The target was a nucleoside deaminase from Alphaproteobacteria.

Target sequence: MQTDTDEHWMQMAIDVARSKGSDPSTSPLGCVIVLDGRVIAAERNQTKELPDATAHAEMMAIRRACEQTGELELRGATLYSTLQPCGMCTMASIWSKVGRVVYGAGRNDVHPMYFEAKHVDTLGFIEDAYRDDIEIEGGCLRDACAELYYGPDADLNKEEQANL

Starting antibody Fv, with its heavy (HC) and light (LC) chains each numbered sequentially: VH: QVQLQQPGTDLVKPGASVKLSCKASGYTLTYHRMHWVKQRPGQGLEWIGNINLYSGNANQNEKFKNKATLTVDKSSSTAYMHLSSLTSEDSAVYYCAITYDDTPYWGQGTTLTVSS VL: DIVMTQSQKFMSTSVGDRVSVTCKASQNILSAVAWYQQKPGQSPKALIYSASRRLSGVPDRFTGSGSGTDFTLTISDVQSEDLTEYFCEQFFGIRATFGGGTKLEIK

The two are predicted to dock like this:
Amino acid sequence: MQTDTDEHWMQMAIDVARSKGSDPSTSPLGCVIVLDGRVIAAERNQTKELPDATAHAEMMAIRRACEQTGELELRGATLYSTLQPCGMCTMASIWSKVGRVVYGAGRNDVHPMYFEAKHVDTLGFIEDAYRDDIEIEGGCLRDACAELYYGPDADLNKEEQANL
Amino acid sequence: QVQLQQPGTDLVKPGASVKLSCKASGYTLTYHRMHWVKQRPGQGLEWIGNINLYSGNANQNEKFKNKATLTVDKSSSTAYMHLSSLTSEDSAVYYCAITYDDTPYWGQGTTLTVSS
Amino acid sequence: DIVMTQSQKFMSTSVGDRVSVTCKASQNILSAVAWYQQKPGQSPKALIYSASRRLSGVPDRFTGSGSGTDFTLTISDVQSEDLTEYFCEQFFGIRATFGGGTKLEIK
């Protein structure tokens, strides 16, 4: 018996991230939310397109999933993100009531430009949540996800770093 | 393994209403959505809608908004579909289906015959 | 709603042949498609999930392929029990839609 796995859904998130090209400077994050084996959201970063500074892949995916389901809460759903969610998206995931968060590349697998702060511990946010029923897991297709982004030691000028 | 139990047949008169049931067993189904699908003889599959077994919120095909009402009894893991103002066009097999652990499961279907 | 189109309603084949059933989505649905087999008088049986993932108990001769808008179910070495009807379903979103079906018949 073959079961669909976290890797199948993460590969879909990678495909979403690449849907408008593979340029690491565009912050190609992909996020897929799965409920009952159905894709209830598949979004990439849209901050420049809207414009909206908060339109991270996870934020767009949560908003879309709630709209599609007509639900305030995404209980039982799994959120797949190609990159570890930042502080904003981690808190949004907690508020959305998802059951699981699965990410690919961690913050130390990529250049710091993709994160808002040096020392924010988003895994600690999950541990500190009033809810005790949220699971978070990293490293799903880690290497394939990390290939979407500049490496941790990439030499970038100020104009190339979206977090500056 | 998920099992979905549906009554095998129902015979009703035009203009009446009927309430079809689908009882889920074999797993704890807390946040899953139950789907309903219509199939007329010799025809394809037509999605009617689904209902969240936890919240009772439904999403329905617009074609069925005035024909079908979806409800759930959470305590018994039983979904219901109420069909109103029955005509011969409502004669069909009605399936319930659910996806659990990324695997679709279907009931055996209820054959509804609307005849005077 | 996302429209799923199976342009061939009937296809003729012979035992031992290779046959491909196609399904086209009205928009990009990534790999969010399932394939079902339905024998007369029976409920649909899922064969392929997420475009290419063969479900438990499904023979190796069934393969799924495609992404985006164009999807294919291929049956290699067709057996007599395969001469029945096949449907695609999209699961891109909370709502489902089905293709119109393709019946495989003896040549």

Every structure and effect described here came from computational prediction, and none was measured.

The first design, LC Arg95Lys in CDR-L3, had no appreciable effect on predicted binding. The arginine had hydrogen-bonded to target Arg38 through its backbone, and lysine did the same, as one might expect when the side chain is not the partner. The starting sequence remained the working design.

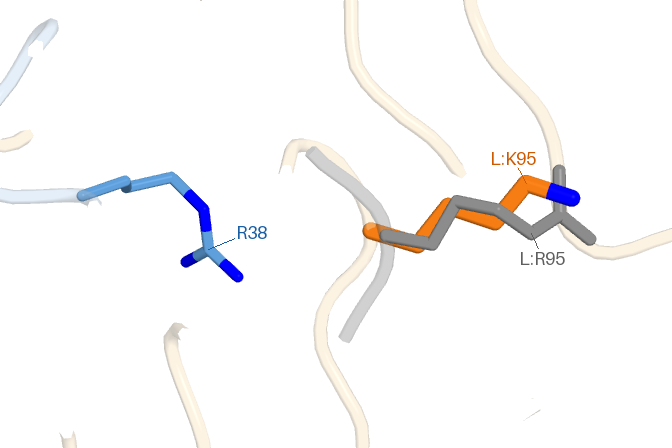
LC Arg95Lys beside target Arg38, with the old side chain in gray, the new one in orange and target residues in blue. Dashes in these pictures mark polar contacts in a single prediction; the text counts only contacts that most of the models share.

Next came LC Leu30Phe in CDR-L1, and predicted affinity improved. Leucine had rested against Met12 and Val16 on a target helix. Phenylalanine kept both and reached Asp15 too, so the broader ring probably covered this partly greasy surface more fully. Elsewhere LC Arg53 gained a hydrogen bond to target Thr5, while two packing contacts lapsed. This became the working design.

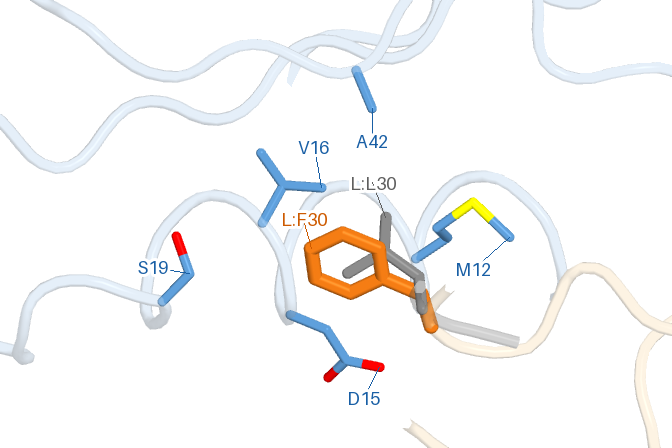
LC Leu30Phe with target Met12, Asp15, Val16 and Ser19.

With LC Ser31Asn applied one residue along, modelled binding was maintained. Serine had hydrogen-bonded to target His8, whereas asparagine only brushed His8 and Met12. The bond from HC Asp102 to target Trp9 also went, and LC Ile94 picked up target Ile40. Either the lost bonds were worth little or the new packing offset them. Serine stayed.

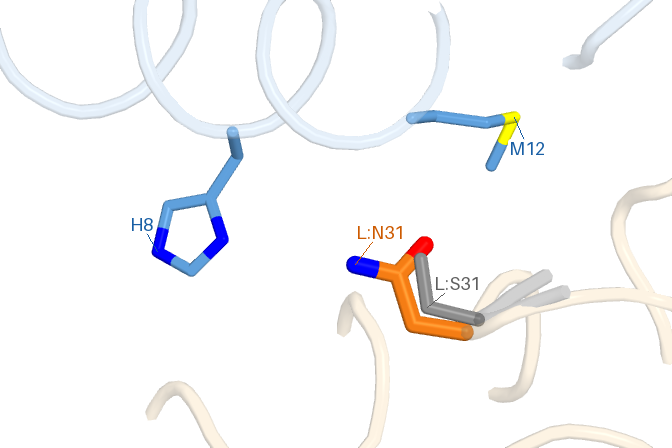
LC Ser31Asn with target His8 and Met12.

The HC Asp102Ile variant, in CDR-H3, was predicted to bind better and became the working design. Aspartate had lain against target Thr5 and hydrogen-bonded to Trp9, yet isoleucine merely grazed Thr5, so its own contacts did not explain the gain. Removing a charge that was costly to shield from water may have helped. So may the packing gained by LC Tyr49 on target Trp9 and LC Phe91 on Val39, although HC Asn57 lost two hydrogen bonds.

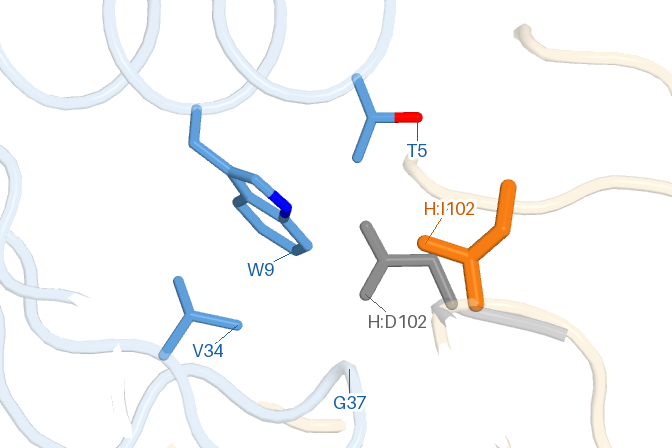
HC Asp102Ile with target Thr5, Trp9, Val34 and Gly37.

In the case of HC Arg33Phe, in CDR-H1, computed affinity was neither raised nor lowered. Arginine had formed a salt bridge with target Glu71 and a hydrogen bond to the Thr69 backbone. Phenylalanine gave up both, packed against Leu35 and Glu71, and kept the main-chain bond to Asp36. HC Asn57 and HC Asn59 took over hydrogen bonding to Glu71 and Thr69, which may be why the salt bridge proved dispensable. The replacement was not carried forward.

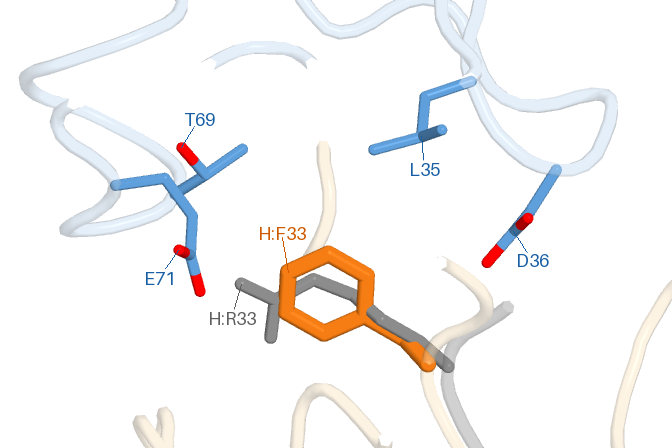
HC Arg33Phe with target Leu35, Asp36, Thr69 and Glu71.

LC Phe30Leu together with LC Phe91Ala was an improvement in predicted binding, and both entered the working design. The first restored the original leucine, shrinking a contact with target Met12, Asp15, Val16 and Ser19 to Met12 alone. The second, in CDR-L3, gave up packing on Trp9 and Val39 but kept the Arg38 contact and the backbone-to-backbone bond with Val39. LC Ser50 and LC Ala32 now met Trp9 and Val39, respectively. Losing the ring at LC position 91 may have let these neighbours settle closer, though the two replacements were not separated on this background.

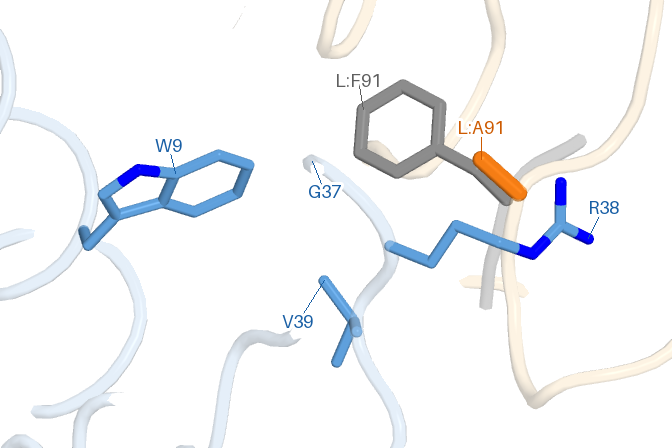
LC Phe91Ala with target Trp9, Gly37, Arg38 and Val39.

For LC Gly93Ile with LC Ile94Tyr, both in CDR-L3, the predicted effect on binding was strongly unfavorable. Glycine had made main-chain bonds to target Arg38 and Val39; isoleucine kept only the first and leaned on Gln68. Tyrosine retained the old contacts with Gln68 and Thr69 and added Leu35 and Ile40. However, LC Ala32 came off Val39, and LC Tyr49 and LC Ser50 came off Trp9. The added bulk plausibly shifted the light chain out of its seat, and neither replacement was kept.

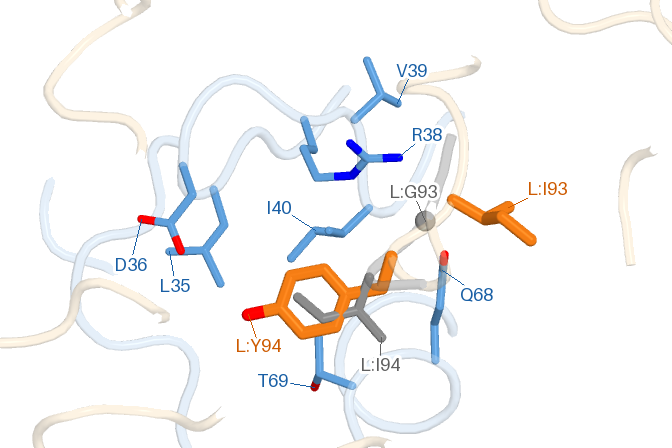
LC Gly93Ile and LC Ile94Tyr with target Leu35, Arg38, Val39, Ile40, Gln68 and Thr69.

LC Ala32Asn in CDR-L1 followed, and modelled affinity held steady. Asparagine packed on target Val39 as alanine had. LC Ala91 lost its hold on Arg38 and Val39, and LC Leu30 left Met12, but HC Asp101 gained a backbone bond with target Gly37 and LC Phe92 reached Ala42. It looked like an even exchange, and the working design kept alanine.

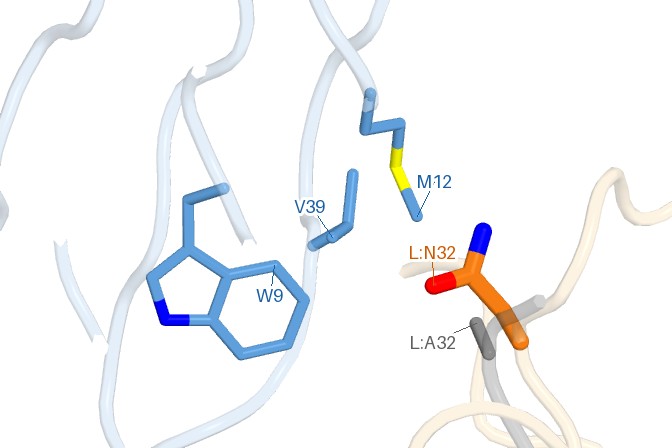
LC Ala32Asn with target Trp9, Met12 and Val39.

With LC Tyr49Gly and LC Phe92Asp applied, predicted binding was sharply reduced. The framework tyrosine had packed on target Trp9, and glycine made no lasting contact. The CDR-L3 phenylalanine had covered Val39, which aspartate hardly reached, and a carboxylate is a poor partner for valine anyway. LC Ala32 and LC Ser50 lost their packing on the same two residues. Stripping this hydrophobic patch probably outweighed the few hydrogen bonds gained elsewhere, though each ring's share was unknown. The pair was dropped.

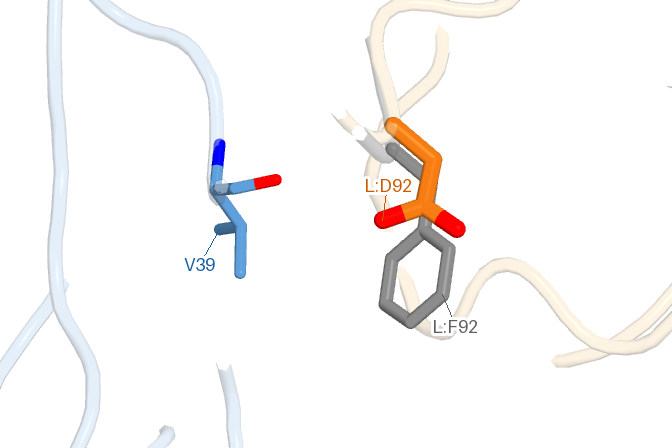
LC Phe92Asp with target Val39.

The variant combining HC Asn52His and LC Gly93Glu was predicted to bind worse and was set aside. In CDR-H2, histidine only packed against target Glu71, where asparagine had hydrogen-bonded to it. The new glutamate preserved both of glycine's main-chain bonds, so its contacts showed no obvious fault. The heavy chain gained some hydrogen bonds but lost the HC Arg33 bond to target Asp36 and packing on Arg75 and Gly76. A disturbed fit around the Glu71 loop was one possible cause, and a CDR-L3 that needed glycine's flexibility was another.

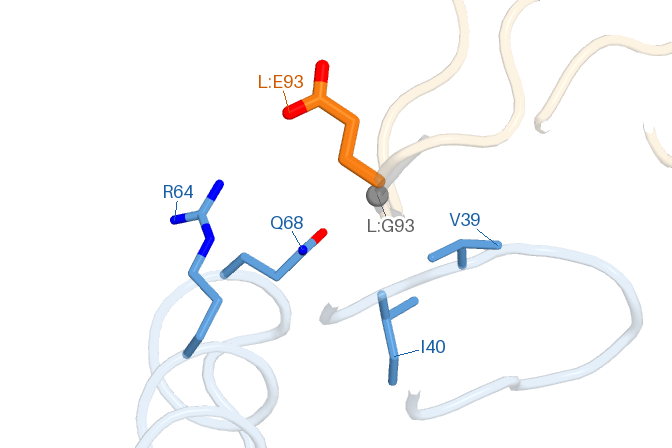
LC Gly93Glu with target Val39, Ile40, Arg64 and Gln68.

Taken together, HC Ile102Ala and LC Ala91Tyr lowered computed affinity far below that of the working design, which stood. The isoleucine's faint contacts with target Thr5 and Trp9 vanished with alanine. Tyrosine still packed on Arg38 but lacked the backbone bond to Val39, and once again LC Ala32, LC Tyr49 and LC Ser50 parted from Val39 and Trp9. This fitted the idea that a ring at LC position 91 crowded its neighbours, although the heavy-chain replacement could have contributed.

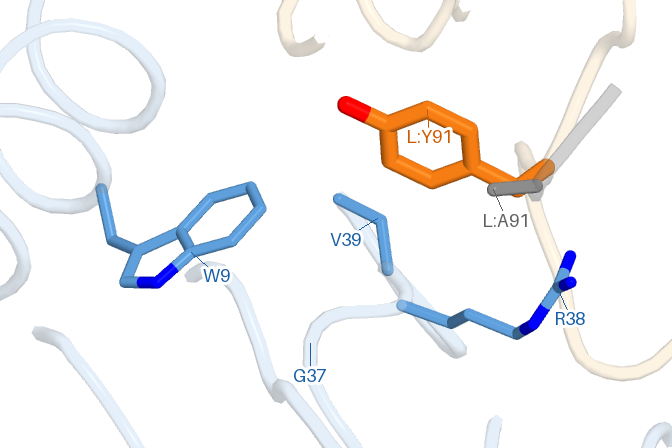
LC Ala91Tyr with target Trp9, Gly37, Arg38 and Val39.

HC Thr99Ser with LC Leu30Pro was a setback for predicted binding. Serine in CDR-H3 packed on target Asp36 just as threonine had, and the heavy chain even gained hydrogen bonds to Asp36, Gly37 and Thr69. Proline, however, lost the leucine's contact with Met12 and would have constrained the CDR-L1 backbone. That made it the likelier cause, without proving it, and neither replacement was retained.

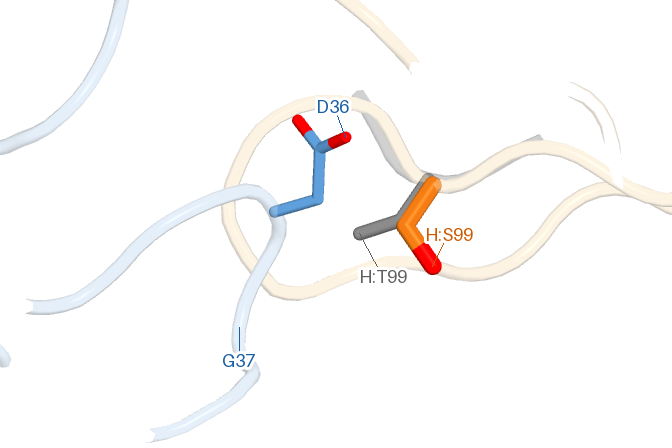
HC Thr99Ser with target Asp36 and Gly37.

For HC Tyr54Phe with HC Ile102Val, the predicted effect on binding was negligible. Phenylalanine in CDR-H2 lay against target Arg75 as tyrosine had, suggesting that the hydroxyl added little. Valine, like isoleucine, only skimmed Thr5 and Trp9, now with Gly37 as well, and HC Asp101 gained a backbone bond to Gly37. The working design did not change.

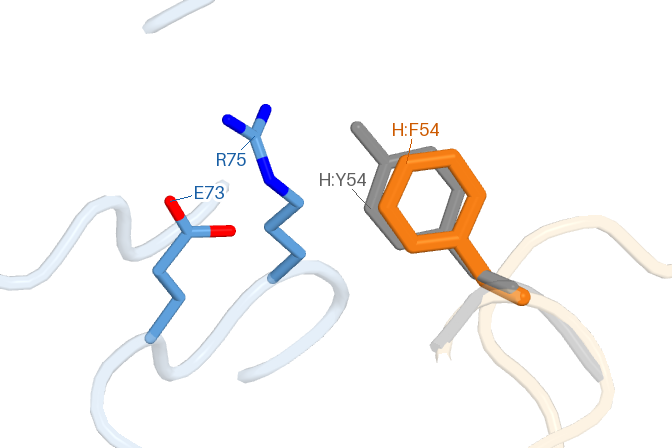
HC Tyr54Phe with target Glu73 and Arg75.

Then came HC Tyr31Phe in CDR-H1, and modelled affinity was maintained. Both rings packed on target Arg75 and Gly76. An aromatic face suits the flat guanidinium of an arginine, and the hydroxyl appeared unnecessary. Tyrosine was left in place.

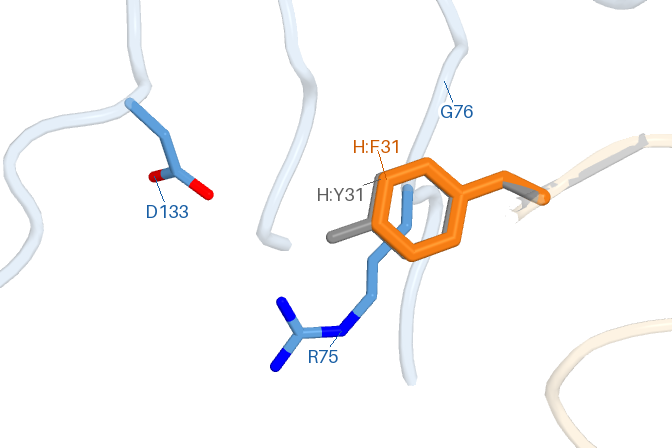
HC Tyr31Phe with target Arg75, Gly76 and Asp133.

The best design overall was the one reached with LC Phe30Leu and LC Phe91Ala. Because LC position 30 had returned to leucine, it differed from the start only by HC Asp102Ile and LC Phe91Ala. It was predicted to bind far better than the starting antibody, with a confidently modelled interface.

Final sequence: VH: QVQLQQPGTDLVKPGASVKLSCKASGYTLTYHRMHWVKQRPGQGLEWIGNINLYSGNANQNEKFKNKATLTVDKSSSTAYMHLSSLTSEDSAVYYCAITYDITPYWGQGTTLTVSS VL: DIVMTQSQKFMSTSVGDRVSVTCKASQNILSAVAWYQQKPGQSPKALIYSASRRLSGVPDRFTGSGSGTDFTLTISDVQSEDLTEYFCEQAFGIRATFGGGTKLEIK

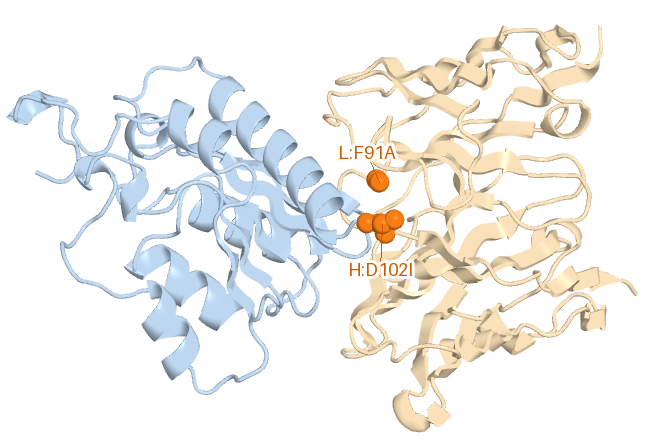
The final complex, with the target in pale blue, the binder in pale orange and the side chains that differ from the start as orange spheres.

The predictions favored a binder that laid the CDR-L3 backbone along the target strand at Arg38 and Val39, with LC Glu89 countering the arginine's charge, and kept Trp9 and Val39 covered. The best arrangement had a small residue at LC position 91, glycine at 93, isoleucine at 94 against target Gln68 and Thr69, and aromatic rings at LC positions 49 and 92. LC position 30 suited leucine or phenylalanine against target Met12, and HC position 102 did better with a branched hydrophobic side chain than with aspartate.

The heavy-chain side was more forgiving in the models. Either tyrosine or phenylalanine served at HC positions 31 and 54 against target Arg75. Target Glu71 was held by hydrogen bonds from HC Asn52 and HC Ser55, while its salt bridge with HC Arg33 was replaceable.

The predictions argued against added bulk at LC positions 91, 93 and 94, removal of the rings at LC positions 49 and 92, and, less strongly, proline at LC position 30 or histidine at HC position 52, though each warning came from paired replacements. All three large predicted losses shared one feature: LC Ala32, LC Tyr49 and LC Ser50 no longer packed on target Val39 and Trp9, making that patch the first thing to preserve.